Side-chain substitutions in a minibinder for a TetR family protein

Our target is a bacterial regulatory protein of the TetR family, from Hyphomicrobiales.

Target sequence: MLVEAATRCLARGGITALTTDNIRKEAKVSIGLVAHHFSGKDEILSEVYQVSLYDDVHSQILEASKSRADASSNPEQRLCALIEAQFSEKHFSRDNLHIWLSLWGEIDKNEALRSQHRQLWRAYREALQMDIAALAVERGLEVKSEQLAINFIALFDGLWLEWCLDPSALSREDAVEGCYSILESQLGSLSRTTPSPVQETIHNL

Starting minibinder: MSLETFRLRRRFRQAIPDLRKDYLAPGATPEERAQALADFKQEYKDIVAELKEVGASEKDLRDVKEEHDFAVKYVKMRYR

Every structure and binding outcome here is computed rather than measured.

We begin with R20K in the binder's first helix, where the arginine forms a salt bridge with target D55. In our computational screen, this substitution is predicted to weaken binding greatly. The variant cannot be placed on the target reliably, so we have no contacts to explain why. We keep the starting design.

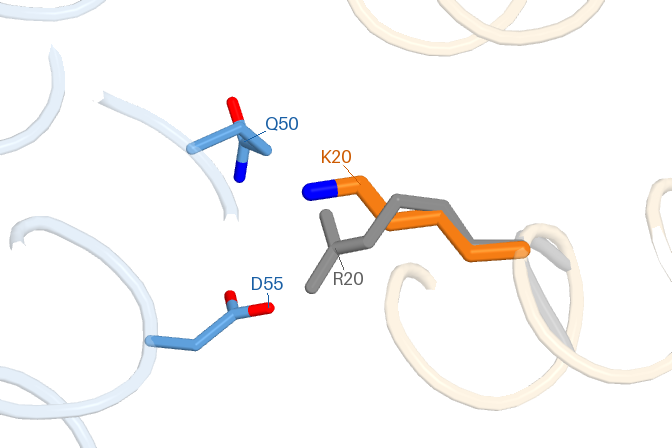
R20K laid onto the earlier pose, with the old side chain gray, the new one orange, and target Q50 and D55 blue. Each close-up shows one of several predicted models, with close polar atoms joined by dashes; a bond that most other predictions lack is treated as absent in the text.

Next comes R80T, at the binder's tail, where the arginine just grazes target H36. The variant's affinity is estimated to be close to that of the starting design. Threonine finds no lasting partner, which suggests that the glancing contact matters little. R80 stays.

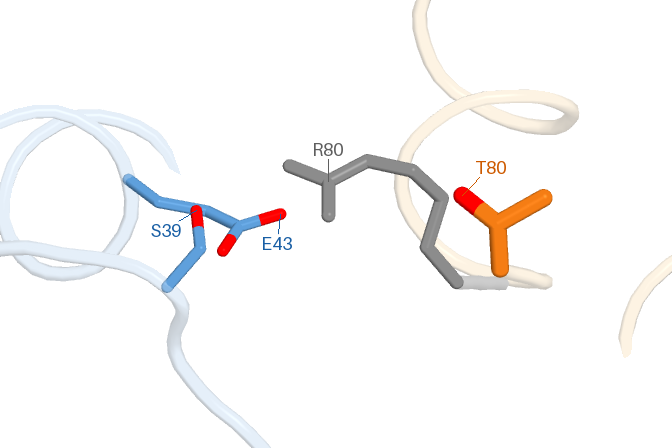
R80T, with target S39 and E43.

Back in helix 1, R9K replaces an arginine that pairs with target E126 but also lies near the positive target R122. The modeled complex suggests much tighter binding. Lysine keeps the salt bridge without the close approach to R122, so it probably preserves the attraction while easing repulsion. We carry R9K forward.

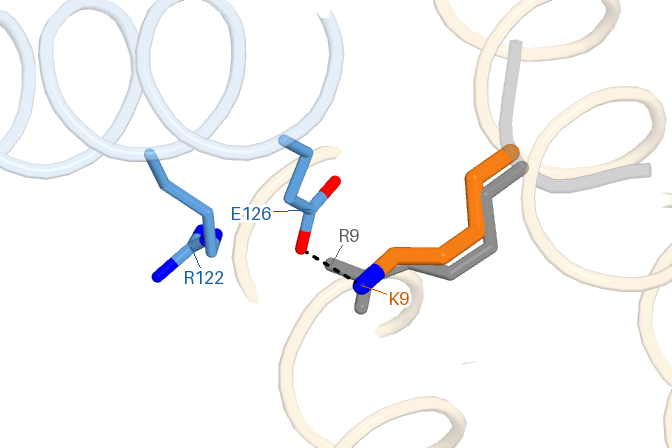
R9K, with target R122 and E126.

Now consider R20H. In the best design so far, this arginine rests against target Q50 and pairs with D55. The screen predicts much weaker binding. Histidine leans on target Y54 instead, and is probably too short and too weakly charged to hold the salt bridge. We set it aside.

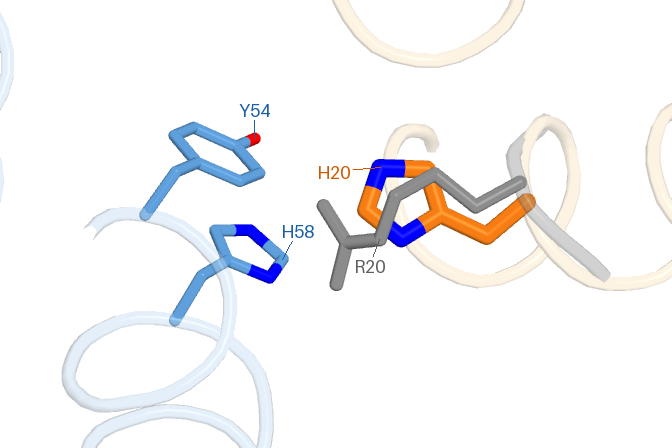
R20H, with the old binder laid onto the new pose, beside target Y54 and H58.

The next step, R10M+R20K, changes two helix 1 arginines that form salt bridges with target E63 and D55, respectively. Affinity is estimated to be higher than that of the best design so far. M10 gives up its bridge and settles against target I61, L62 and S65, a largely nonpolar patch that should suit methionine. K20 keeps the bridge to D55 and hydrogen bonds to target Q50. Elsewhere, binder F6, P17 and E66 gain contacts with target R68, L62 and S115, respectively.

Notice that R20K fares badly alone in the starting design, yet is accommodated alongside K9 and M10. Context seems to matter, and without testing R10M alone we cannot divide the credit. Both substitutions go forward.

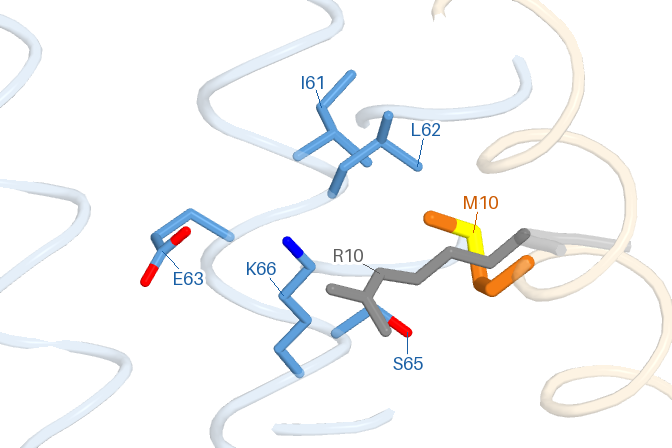
R10M, with target I61, L62, E63 and S65.

Over in helix 3, K59H replaces a lysine that only brushes target R122. The model suggests essentially unchanged binding. Histidine makes no persistent contact, as we might expect at the fringe of an interface, and we retain K59.

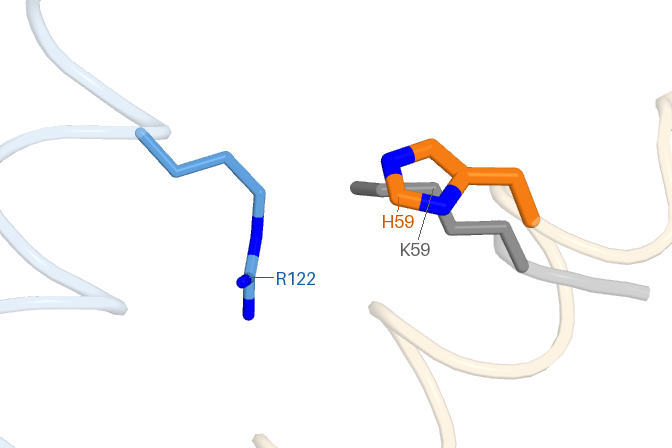
K59H, with target R122.

Further along that helix, D63S+E66I replaces two acidic residues. Both form salt bridges with target R122, though D63 also sits near the negative target E126. E66 additionally pairs with target R118, hydrogen bonds to S115 and touches Q119. Our screen predicts a large loss of binding. S63 still touches R122 and I66 still touches Q119, but their polar links vanish, as does binder E67's bridge to R122. The likely cost is leaving the target's arginines without opposing charges. Neither substitution is kept.

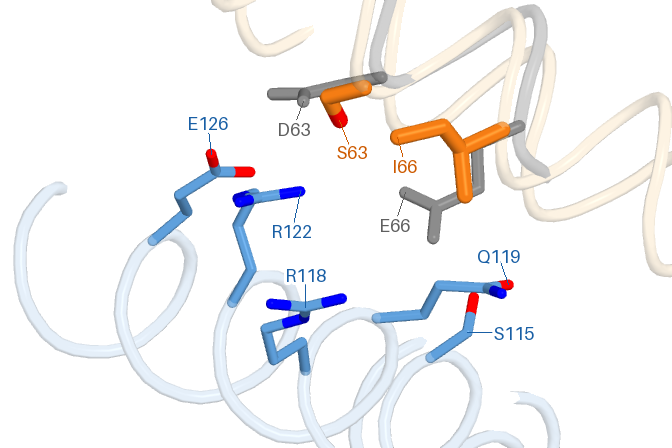
D63S+E66I, with target S115, R118, Q119, R122 and E126.

E66V+Y74T changes that same glutamate together with a helix 3 tyrosine lying against target Q50. Estimated affinity is far below that of the best design so far. V66 hardly reaches target Q119, while T74 still meets Q50. Binder K20 loses its hydrogen bond and M77 leaves target E43, although binder R78 gains a bridge to target D55. Losing the glutamate's charge plausibly contributes, but so might losing the ring. We drop the pair.

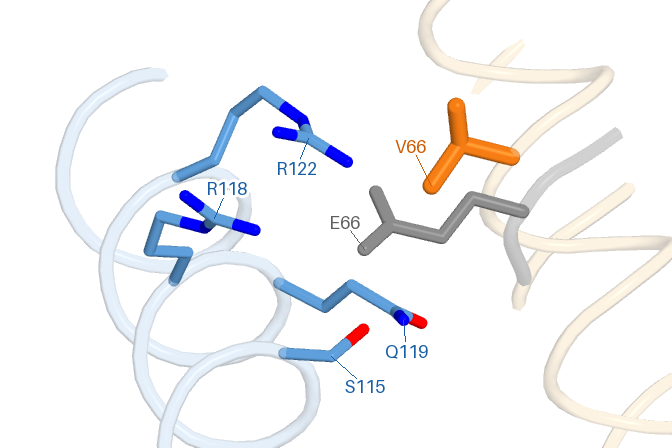
E66V, with target S115, R118, Q119 and R122.

Returning to helix 1, we have R13L+P17K. The arginine pairs with target E126, touches A123 and sits near R122, while the proline rests on target L62. The modeled complex suggests much looser binding. L13 now contacts target H58 and L62, with a backbone hydrogen bond to H58. K17 still touches L62, but binder M10 no longer does. The lost salt bridge or a charge beside that nonpolar patch could be responsible, and both original residues stay.

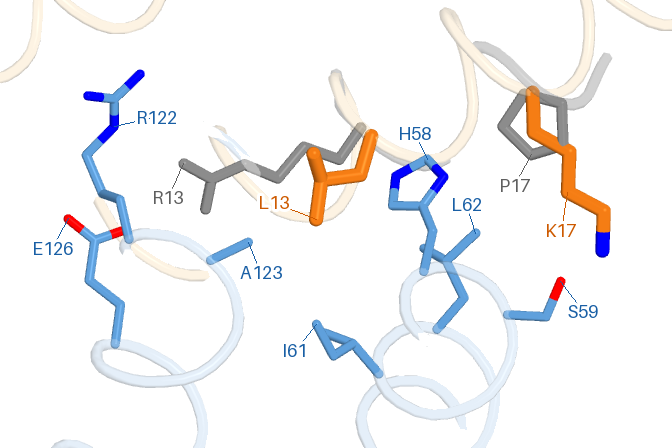
R13L+P17K, with target H58, L62, R122, A123 and E126.

On the same helix, I16Q replaces an isoleucine that merely skims target Y54. In the screen, it is predicted to strengthen binding. Glutamine hydrogen bonds to Y54 and lies against target H58, while binder K20 trades its hydrogen bond with target Q50 for simple packing. The amide apparently gives the tyrosine a polar partner that isoleucine cannot supply. I16Q joins the design.

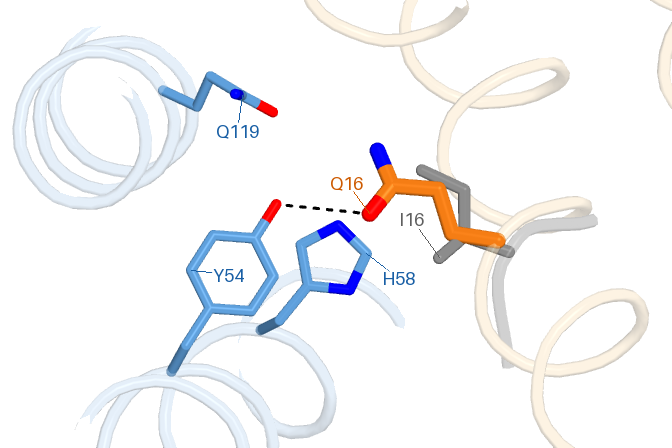
I16Q, with target Y54, H58 and Q119.

What about Y74S? This helix 3 tyrosine now lies across target E47 and Q50. Its replacement is estimated to have lower affinity than the best design so far. Serine scarcely reaches Q50, and binder K20 and R78 lose packing contacts, even as R78 gains a bridge to target D55. The ring probably covers a surface that a small side chain cannot, so we keep it.

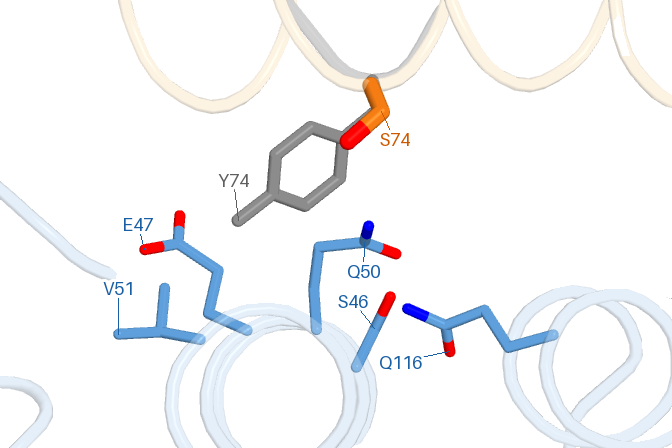
Y74S, with target S46, E47, Q50 and V51.

F6Y adds a hydroxyl to a helix 1 ring nestled against target R68, E126, A127 and M130. The model suggests no real change in binding. Tyrosine preserves those contacts and adds a hydrogen bond to R68, which may only repay the cost of taking the hydroxyl out of water. F6 remains.

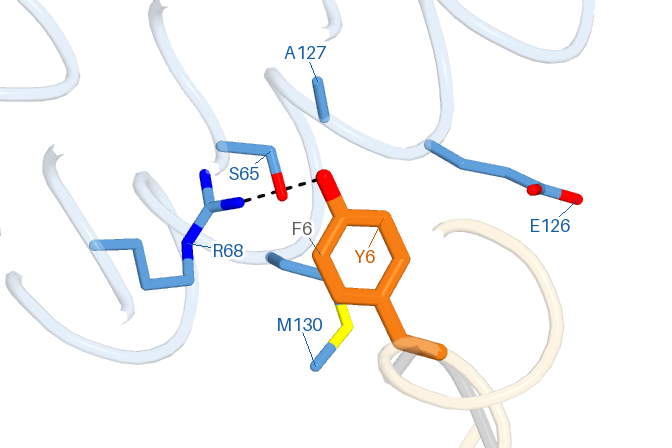
F6Y, with target R68, E126, A127 and M130.

With E66D+Y74R, we revisit the glutamate that bridges target R118 and R122 and the tyrosine that covers target E47 and Q50. The screen predicts sharply weaker binding. D66 holds R122 and hydrogen bonds to target Q119, but loses R118 and S115. R74 lies against target Q50 and Y54, and binder M77 loses its contacts, although binder R78 and R80 gain some. Aspartate may have the charge without the reach, but we cannot separate that from losing the tyrosine. Neither goes forward.

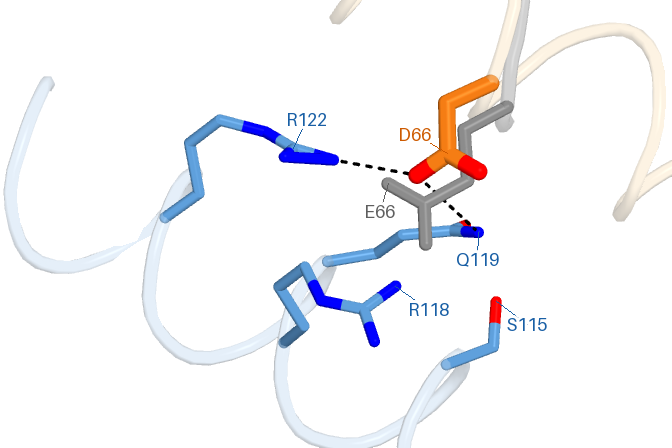
E66D, with target S115, R118, Q119 and R122.

Nearby in helix 3, E67L replaces a glutamate that touches target Q119 and pairs with R122. Affinity is estimated to fall below that of the best design so far. Leucine still meets Q119 but cannot form the salt bridge, and binder E66 loses its hydrogen bond to target S115. New packing by binder Q16 and F70 against target Y54 apparently fails to make up for the charge. We keep E67.

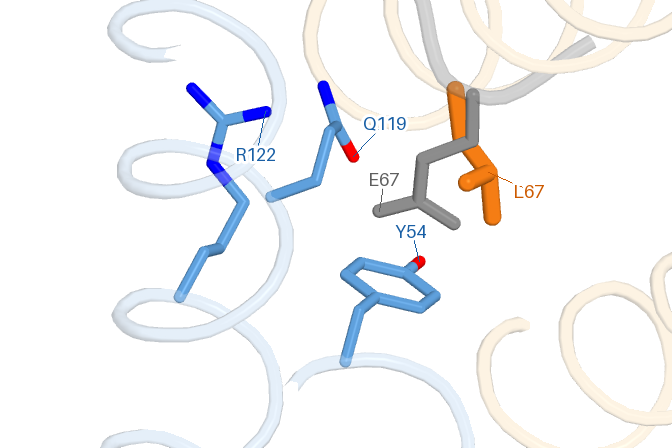
E67L, with target Y54, Q119 and R122.

At the start of helix 1, L3Y replaces a leucine resting on target M130. The modeled complex suggests that binding stays about the same. Tyrosine touches the same methionine and nothing new, so its extra bulk seems to go unused. L3 stays.

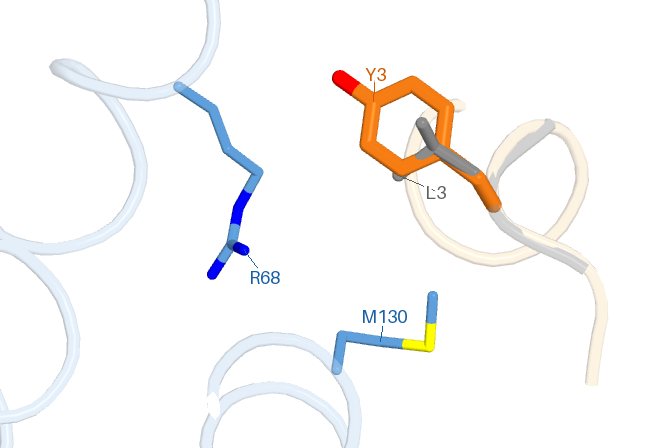
L3Y, with target R68 and M130.

One turn along, F6L replaces the ring that contacts target R68, E126, A127 and M130. Our screen predicts weaker binding. Leucine keeps E126 and M130 and picks up target Q129, but loses R68 and A127. Other contacts shift too, with binder L3, R7 and K9 gaining some packing while M10, K20 and F70 lose some. Since tyrosine is tolerated here, a broad aromatic face seems to matter. We retain F6.

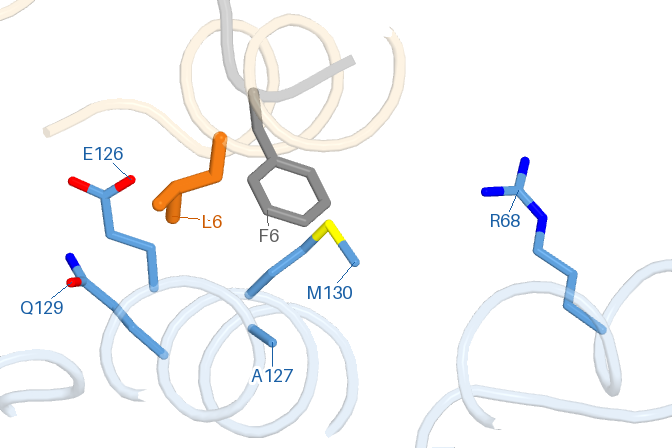
F6L, with target R68, E126, A127, Q129 and M130.

The best design overall is therefore R9K+R10M+I16Q+R20K, which has a confidently modeled interface and is predicted to bind far better than the start.

Its sequence: MSLETFRLKMRFRQAQPDLKKDYLAPGATPEERAQALADFKQEYKDIVAELKEVGASEKDLRDVKEEHDFAVKYVKMRYR

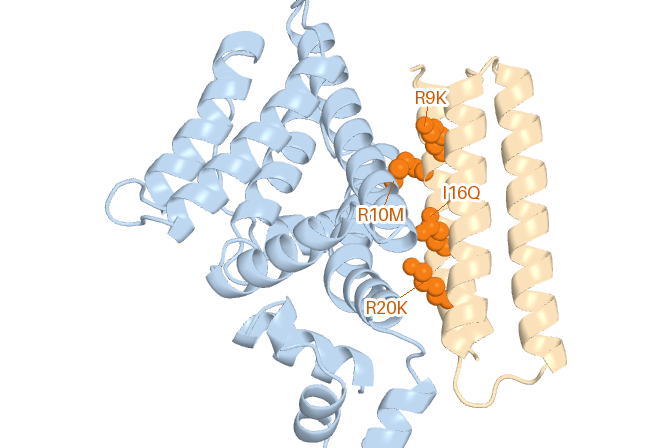
The whole final complex, with the target pale blue, the binder pale orange, and the side chains from R9K+R10M+I16Q+R20K as orange spheres.

So what does this target want from a binder? Along helix 1, the predictions favor an aromatic ring at position 6, a lysine at 9 that pairs with target E126 while staying clear of R122, and a glutamine at 16 to hydrogen bond with target Y54. From paired substitutions only, they also favor methionine at 10 and proline at 17 against target L62, and arginine at 13 facing target E126. Position 20 appears to need a long, positive side chain for target D55, with lysine's success depending on its surroundings.

Along helix 3, the predictions favor acidic residues at 63, 66 and 67, facing target R118 and R122, though only position 67 is tested alone. They also favor tyrosine at 74, over target E47 and Q50. The substitutions at binder positions 3, 59 and 80 make little predicted difference. What the models advise against is shrinking the aromatic side chains, putting histidine at 20, or removing the negative charges that meet the target's arginines.